# Interface substitutions in a minibinder against a bacterial SGNH hydrolase-type esterase domain-containing protein

Target sequence: MKTQQMNNFLFFLLLFTCFQVNGVSGQANFTTYLNDIKLELKKEWPDNKTINLVFHGHSVPSGYVNTPVVDTFGSYPYLTLKALKAKYPYAVINIIITAIGGENSESGEKRFESDVLVHKPDVLFIDYALNDMGIGKSKARAASEKIIKNALKNNIKVILMTPSTDQRVDIMKAGNDLQAFTDQITDLAKQYNIGLADSFSQFKLKAASSEGVKPYMGWVNHPNEAGNQLIADEIMKWF

Starting binder, 70 residues: MTIREQIRNAKTQDEAEAVVKQLKANGQLEELKDVVRQMAKDEGDKKYAKDMAELMVLNGLIEEVEELTG

This is the structural model for those sequences.
């Protein structure tokens, strides 16, 4: 290709890739979505700044396992911190739990500005699907959209969490309720071009195995540390 | 140990399932349900009642948590 033709071709490719990134409806790219965050995580003193990871959700990100136990260091936000610090030894990272046991996305949305935005999140994790079964898909979608839009207006990176499992639900059965909420969350991640940590697919792999999900569960619909590690591993795909 | 005490003292899902299994084998399943209903009315025991009702749904002993908790 002559020099003039290569320069025109390269310019067209850059425009096309910029347009595709800015205008494409689809889940965010694993390798590029958190690029600016990962650059900050690699910086050394005195150039490193504190990175705020905020976990908004229900009982699982709060660390509930079995009654009355809250296993903070075995919870997936703190297992994520452990993995991040192993990969980014110079980073200063806050783990901020705004999750409340028993909440659904409607109650989480009502307190989003007062309880979440004040922490100046760099990355926001949203985990309500397990409890949103109680309010239904329509209300859960509407509340989740409000949270996502507010976060994006504030230039916050968003990762949606698909649910962990509930031992009362046959998650291998076609059309099960947890799959229905997983599909809705996946669609929202595509609609808003944001991240997705697909916990549900990992629990389905365990349900299909000879051991089942029980070794990963602490109580009925609360994972134990091993189950929380499955969730943290999905989050780490973004870092 | 009372049924209520057995429920409060179970620290894992396996321990709680063992309590349920023993009470069922002793013919005390309806008594267990009555105790859980009473715990659901006590502010200090509501969480234990909800947790036990969830476990009983998982084990096929009731259809819905609300049968015991309202």
């Amino acid at each position: 290709m002559k020099t003039q033709q290569m320069n025109n071709f390269l310019f067209f490719l850059l425009l096309f890739t910029c347009f595709q990134v800015n205008g494409v409806s689809g889940q965010a790219n694993f390798t590029t979505y958190l690029n600016d965050i990962k650059l900050e995580l690699k910086k050394e003193w005195p150039d490193n700044k504190t990175i705020n990871l905020v976990f908004h959700g229900h009982s699982v990100p709060s660390g509930y396992v079995n009654t009355p136990v809250v296993d903070t260091f075995g919870s997936y936000p703190y297992l994520t911190l452990k993995a991040l610090k192993a990969k980014y030894p110079y980073a200063v990272i806050n783990i901020i739990i705004t999750a409340i046991g028993g909440e659904n996305s409607e109650s989480g949305e009502k307190r989003f500005e007062s309880d979440v935005l004040v922490h100046k999140p760099d990355v926001l994790f949203i985990d309500y699907a397990l409890n949103d079964m109680g309010i239904g898909k329509s209300k859960a979608r509407a509340a989740s959209e409000k949270i996502i839009k507010n976060a994006l207006k504030n230039n916050i990176k968003v990762i949606l969490m698909t649910p962990s499992t509930d031992q009362r639900v046959d998650i291998m059965k076609a059309g099960n309720d947890l799959q229905a909420f997983t599909d809705q969350i996946t669609d929202l991640a595509k609609q808003y071009n944001i991240g997705l940590a697909d916990s549900f697919s990992q629990f389905k792999l365990k349900a299909a195995s000879s051991e089942g999900v029980k070794p990963y569960m602490g109580w009925v619909n609360h994972p134990n540390e091993a189950g929380n590690q499955l969730i943290a591993d999905e989050i780490m795909k973004w870092f | 140990m009372t049924i209520r005490e057995q429920i409060r003292n179970a620290k894992t899902q396996d321990e709680a399932e063992a309590v349920v299994k023993q009470l069922k084998a002793n013919g005390q399943l309806e008594e267990l349900k009555d105790v859980v209903r009473q715990m659901a009315k006590d502010e200090g025991d509501k969480k234990y009642a909800k947790d036990m009702a969830e476990l009983m749904v998982l084990n096929g002993l009731i259809e819905e948590v609300e049968e015991l908790t309202g």

The site on the target, a bacterial SGNH hydrolase-type esterase domain-containing protein, comprised helical Lys214 and three loop segments: Asn66 to Pro68, Gln167 to Arg168, and Gly218 to Val220. The starting binder approached it mainly through helices 2 and 4.

All structures and all effects on binding were computed rather than measured. Each variant was made from, and compared with, the best design at that point, termed the parent.

## 1. Aspartate in place of Glu54

With aspartate in place of Glu54, the binder's affinity was predicted to rise. The glutamate, on helix 4, had rested against target Arg168 and Val220. Aspartate kept both contacts and added a salt bridge to Arg168, while binder Asp51 gained contact with target Asn66. Since the charge was unchanged, the shorter side chain probably placed its carboxylate better for pairing with the arginine. The substitution was carried forward.

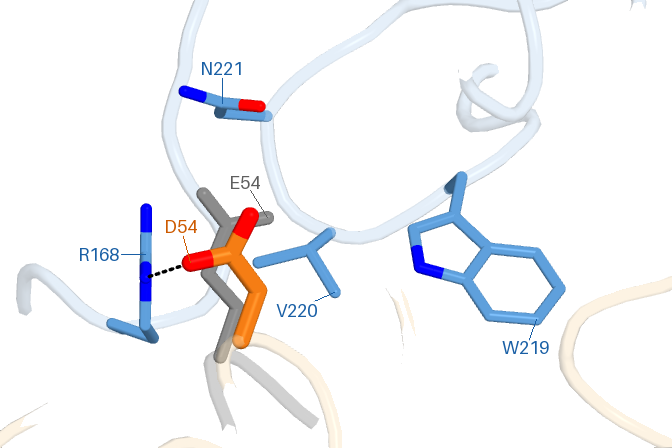
Aspartate (orange) in place of binder Glu54 (gray), with target Arg168, Trp219, Val220 and Asn221 in blue. In every panel, a dashed line is a polar contact in that particular model; some don't hold up in repeat predictions, and the text doesn't count them.

## 2. Histidine in place of Gln13

In the variant with histidine in place of Gln13, predicted recognition of the target was far poorer than in the parent. From helix 2, the glutamine had hydrogen-bonded to target Gln167 and the backbone of target Val220, linking two loops. The variant could not be placed reliably on the target, so its contacts were unknown. A rigid imidazole ring may have been unable to reproduce the reach and bonding geometry of the amide.

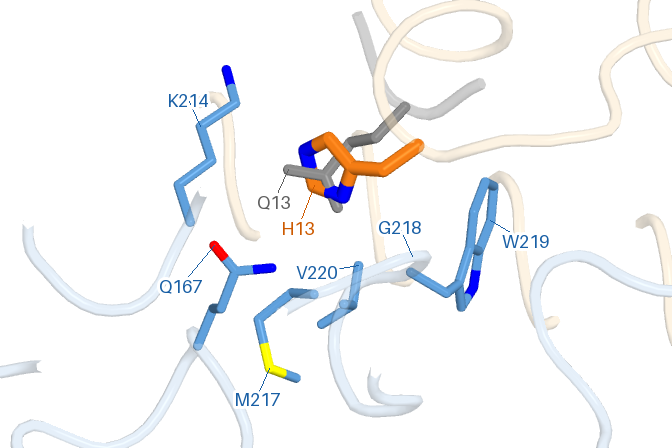
Histidine in place of binder Gln13, with target Gln167, Lys214, Trp219 and Val220.

## 3. Glutamine in place of Lys47

Against the parent, glutamine in place of Lys47 gave stronger predicted binding. The lysine, on helix 4, had touched target Thr67 and Pro68, whereas glutamine touched only Thr67. Binder Tyr48 gained contact with target Thr67, and binder Asp51 lost its packing against target Asn66 and Thr67. A shorter, neutral side chain may have suited this uncharged stretch of loop and let the tyrosine settle against it. The substitution was carried forward alongside Asp54.

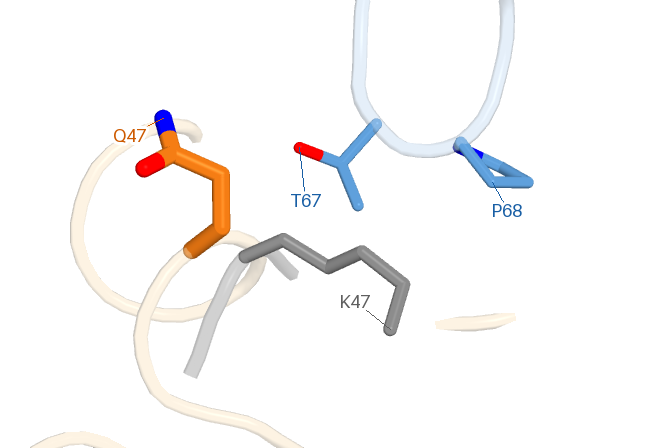
Glutamine in place of binder Lys47, with target Thr67 and Pro68.

## 4. Glutamine in place of Asp54

Glutamine in place of Asp54 yielded a binder expected to grip the target less firmly than the parent. Glutamine still lay against target Arg168 and Val220, but the salt bridge disappeared, and binder Leu58 lost contact with Val220. Of the three residues examined here, only aspartate formed the bridge, which suggested that both negative charge and short length mattered. Asp54 was retained.

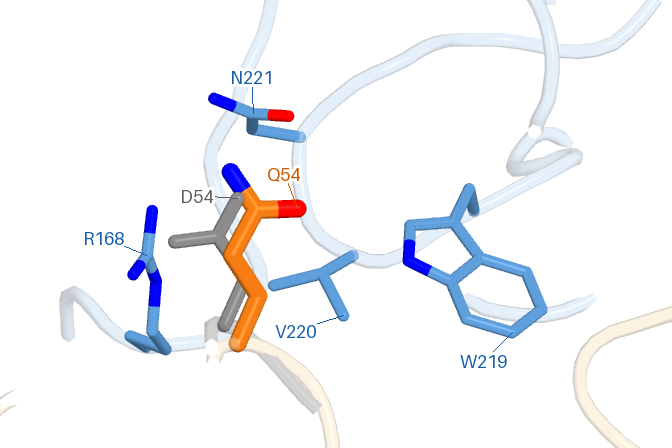
Glutamine in place of binder Asp54, with target Arg168, Trp219, Val220 and Asn221.

## 5. Isoleucine in place of Val65

Modelled binding by the variant with isoleucine in place of Val65 trailed that of the parent. This position lay on helix 5, at the margin of the interface, and either side chain only grazed target Arg168. The contacts did not explain the loss, and valine was kept.

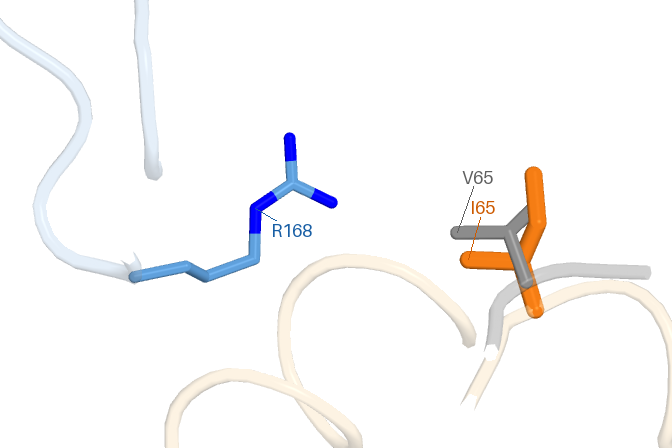
Isoleucine in place of binder Val65, with target Arg168.

## 6. Valine in place of Leu55

When the binder carried valine in place of Leu55, its predicted affinity fell sharply. The leucine, on helix 4, had spanned a hydrophobic patch formed by target Trp219 and Val220, while valine reached only Trp219. Binder Leu58 also lost contact with Val220, although binder Asp51 gained packing against target Thr67. Valine was probably too short to cover the patch, and its β-branched shape is generally less favorable in a helix.

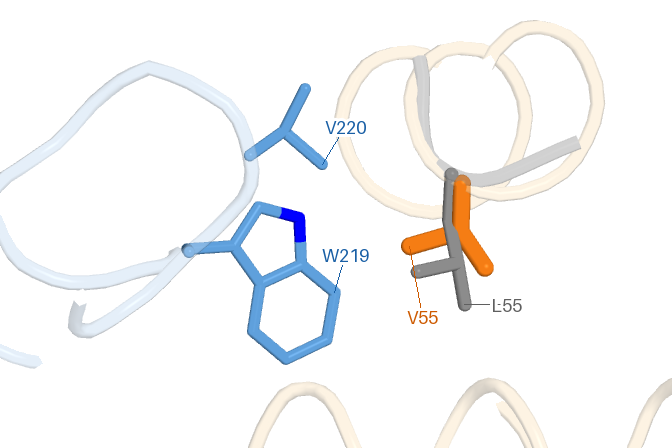
Valine in place of binder Leu55, with target Trp219 and Val220.

## 7. Valine in place of Leu58

In the variant with valine in place of Leu58, computed recognition was much poorer than in the parent. Both residues contacted target Gln167, Arg168 and Val220 from helix 4, so no lost partner accounted for the result. Looser packing by the smaller side chain, or its lower helix propensity, may have been responsible.

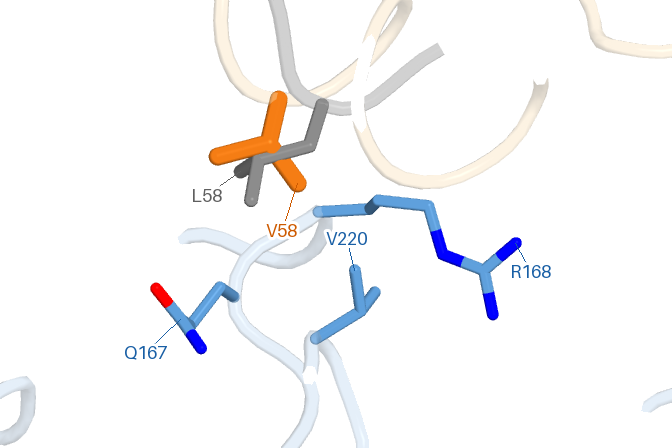
Valine in place of binder Leu58, with target Gln167, Arg168 and Val220.

## 8. Arginine in place of Asp51

Relative to the parent, arginine in place of Asp51 gave weaker predicted binding. The aspartate, on helix 4, had hydrogen-bonded to both the side chain and the backbone of target Thr67. It had also leaned on target Trp219 and bonded to it through its own backbone. Arginine preserved all of these except the bond to the threonine side chain.

Elsewhere, binder Lys11 gained a backbone hydrogen bond to target Asn66, but binder Tyr48, Leu55 and Leu58 lost their respective contacts with target Thr67, Trp219 and Val220. A compact carboxylate probably suited the threonine hydroxyl better, and the bulkier arginine may have unsettled its neighbors.

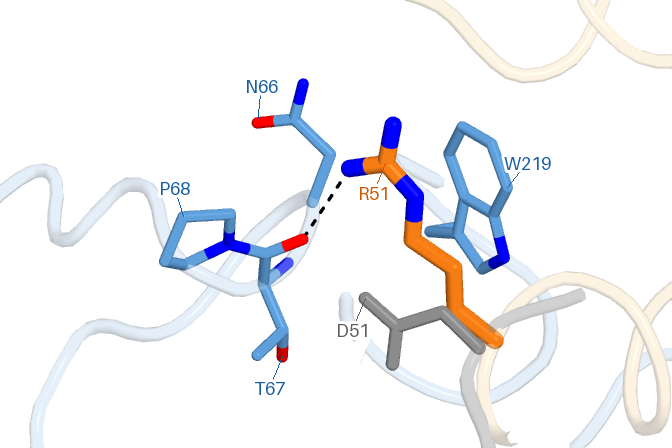
Arginine in place of binder Asp51, with target Asn66, Thr67, Pro68 and Trp219.

## 9. Lysine in place of Tyr48

Lysine in place of Tyr48 produced a binder predicted to hold the target less firmly than the parent. The tyrosine, on helix 4, had lain against target Thr67 and Pro68. Lysine made only glancing contact with target Asn66, Thr67 and Trp219. Aromatic rings often pack well against proline, and a flexible, charged chain probably offered no equivalent surface.

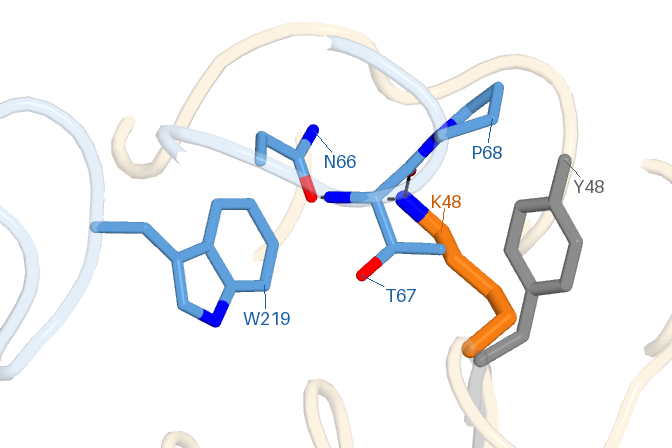
Lysine in place of binder Tyr48, with target Asn66, Thr67, Pro68 and Trp219.

## 10. Leucine in place of Tyr48

Computed binding by the variant with leucine in place of Tyr48 lagged far behind that of the parent. Leucine kept the contact with target Thr67 but lost that with Pro68, suggesting that hydrophobicity alone could not replace the ring. The contacts did not show why leucine cost more than lysine.

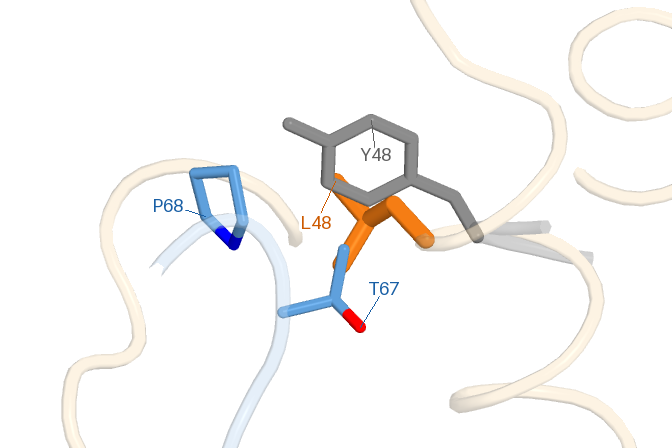
Leucine in place of binder Tyr48, with target Thr67 and Pro68.

## 11. Leucine in place of Lys11

With leucine in place of Lys11, the binder's affinity was predicted to fall. In the parent, this loop residue merely brushed target Asn66, as did its replacement, so the contacts left the loss unexplained. A hydrophobic side chain may have been poorly suited to a loop at the rim of the interface.

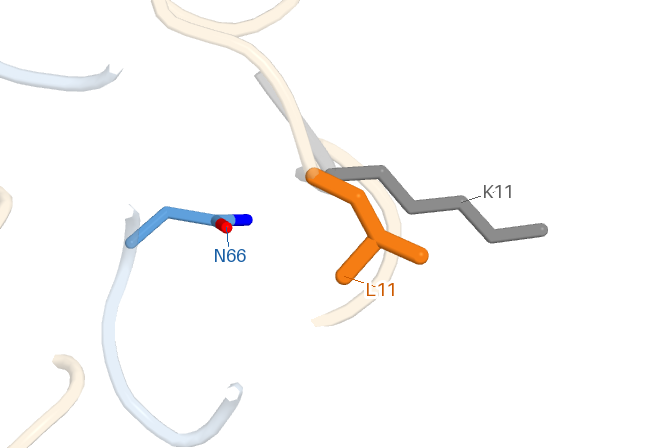
Leucine in place of binder Lys11, with target Asn66.

## 12. Methionine in place of Val57

In the variant with methionine in place of Val57, modelled recognition was poorer than in the parent. Both side chains sat against target Arg168 from helix 4. The longer methionine found no additional partner, so the cost of ordering its flexible chain may have gone unrepaid.

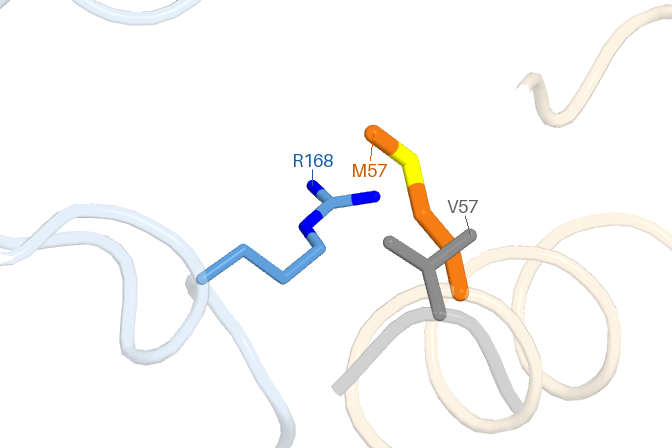
Methionine in place of binder Val57, with target Arg168.

## 13. Arginine in place of Tyr48

Compared with the parent, the variant with arginine in place of Tyr48 was predicted to bind more weakly. Arginine exchanged the tyrosine's packing against target Thr67 and Pro68 for a hydrogen bond to the Thr67 backbone. Binder Met52 gained contact with target Trp219, while binder Leu58 lost contact with target Val220. The gains apparently did not compensate. Lysine, leucine and arginine had each lost the Pro68 contact, supporting the inference that the ring's fit against this proline mattered.

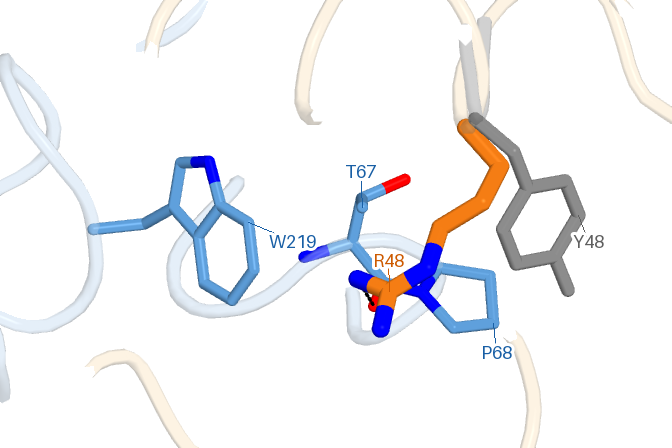
Arginine in place of binder Tyr48, with target Thr67, Pro68 and Trp219.

## 14. Methionine in place of Leu55

Methionine in place of Leu55 yielded a binder expected to grip the target far less firmly than the parent. Where leucine had fitted closely against target Trp219 and Val220, methionine only skimmed them. Since both a shorter and a longer nonpolar residue fared badly, the patch appeared to select for the shape of leucine as well as its hydrophobicity.

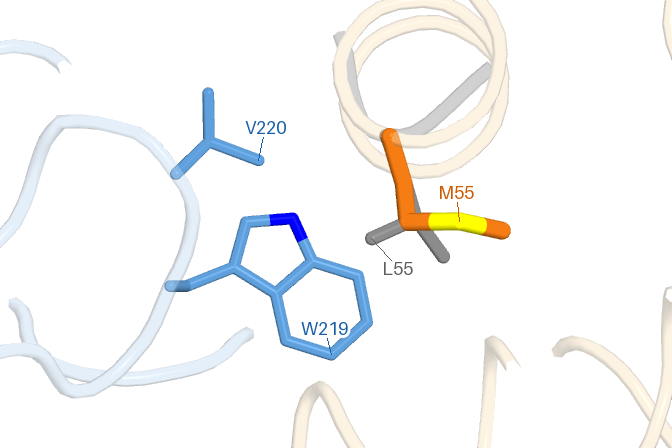
Methionine in place of binder Leu55, with target Trp219 and Val220.

## 15. Serine in place of Asp14

Predicted binding by the variant with serine in place of Asp14 fell short of that of the parent. The aspartate, on helix 2, had formed a salt bridge with target Lys214, which the small, neutral serine scarcely reached. Loss of this charge pair was the likely cause, even though binder Glu17 offered the lysine another acidic partner.

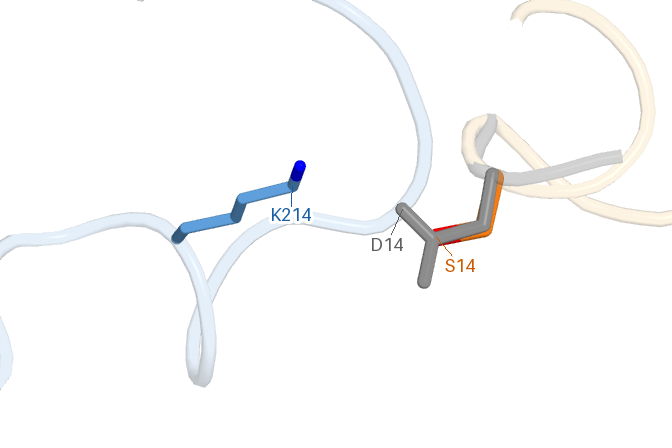
Serine in place of binder Asp14, with target Lys214.

## Resulting design and preferences of the target

The best design was variant 3, which combined aspartate in place of Glu54 with glutamine in place of Lys47. It was predicted to bind far better than the starting design, and its interface was modelled with confidence.

Final binder sequence: MTIREQIRNAKTQDEAEAVVKQLKANGQLEELKDVVRQMAKDEGDKQYAKDMADLMVLNGLIEEVEELTG

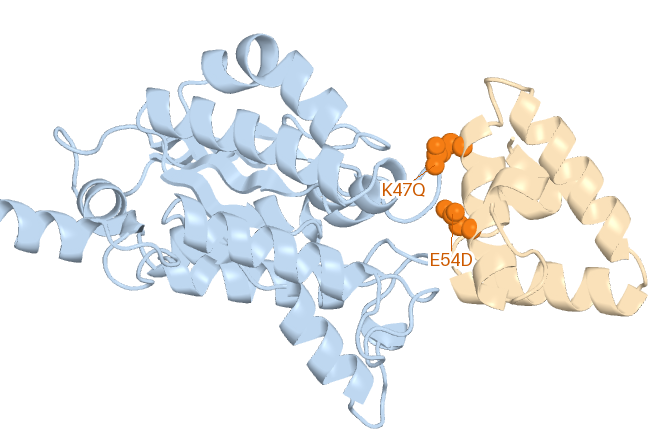
The whole final complex, with the target in pale blue, the binder in pale orange, and the side chains of binder Gln47 and Asp54 as orange spheres.

On binder helix 4, the predictions favored leucine at position 55, covering target Trp219 and Val220, and leucine at 58, against target Gln167, Arg168 and Val220. Around these they favored short acidic side chains: aspartate at 54 to pair with target Arg168, and aspartate at 51 to hydrogen-bond with target Thr67. The target's Thr67 and Pro68 loop was best served by tyrosine at binder position 48, with neutral glutamine preferred to lysine at 47. On helix 2, they favored glutamine at 13, linking target Gln167 to the Val220 backbone, and aspartate at 14, facing target Lys214. Binder Ala16 and Glu17 also made contacts but were not varied.

The substitutions most to be avoided, judging by the predicted losses, were histidine at binder position 13, leucine at 48, valine or methionine at 55, and valine at 58. Long basic residues at 48 or 51, neutral replacements for the aspartates at 14 and 54, larger nonpolar residues at 57 or 65, and leucine at 11 were also disfavored. Overall, the predictions favored closely fitting leucines and an aromatic ring, bordered by polar groups of the length needed to meet their partners.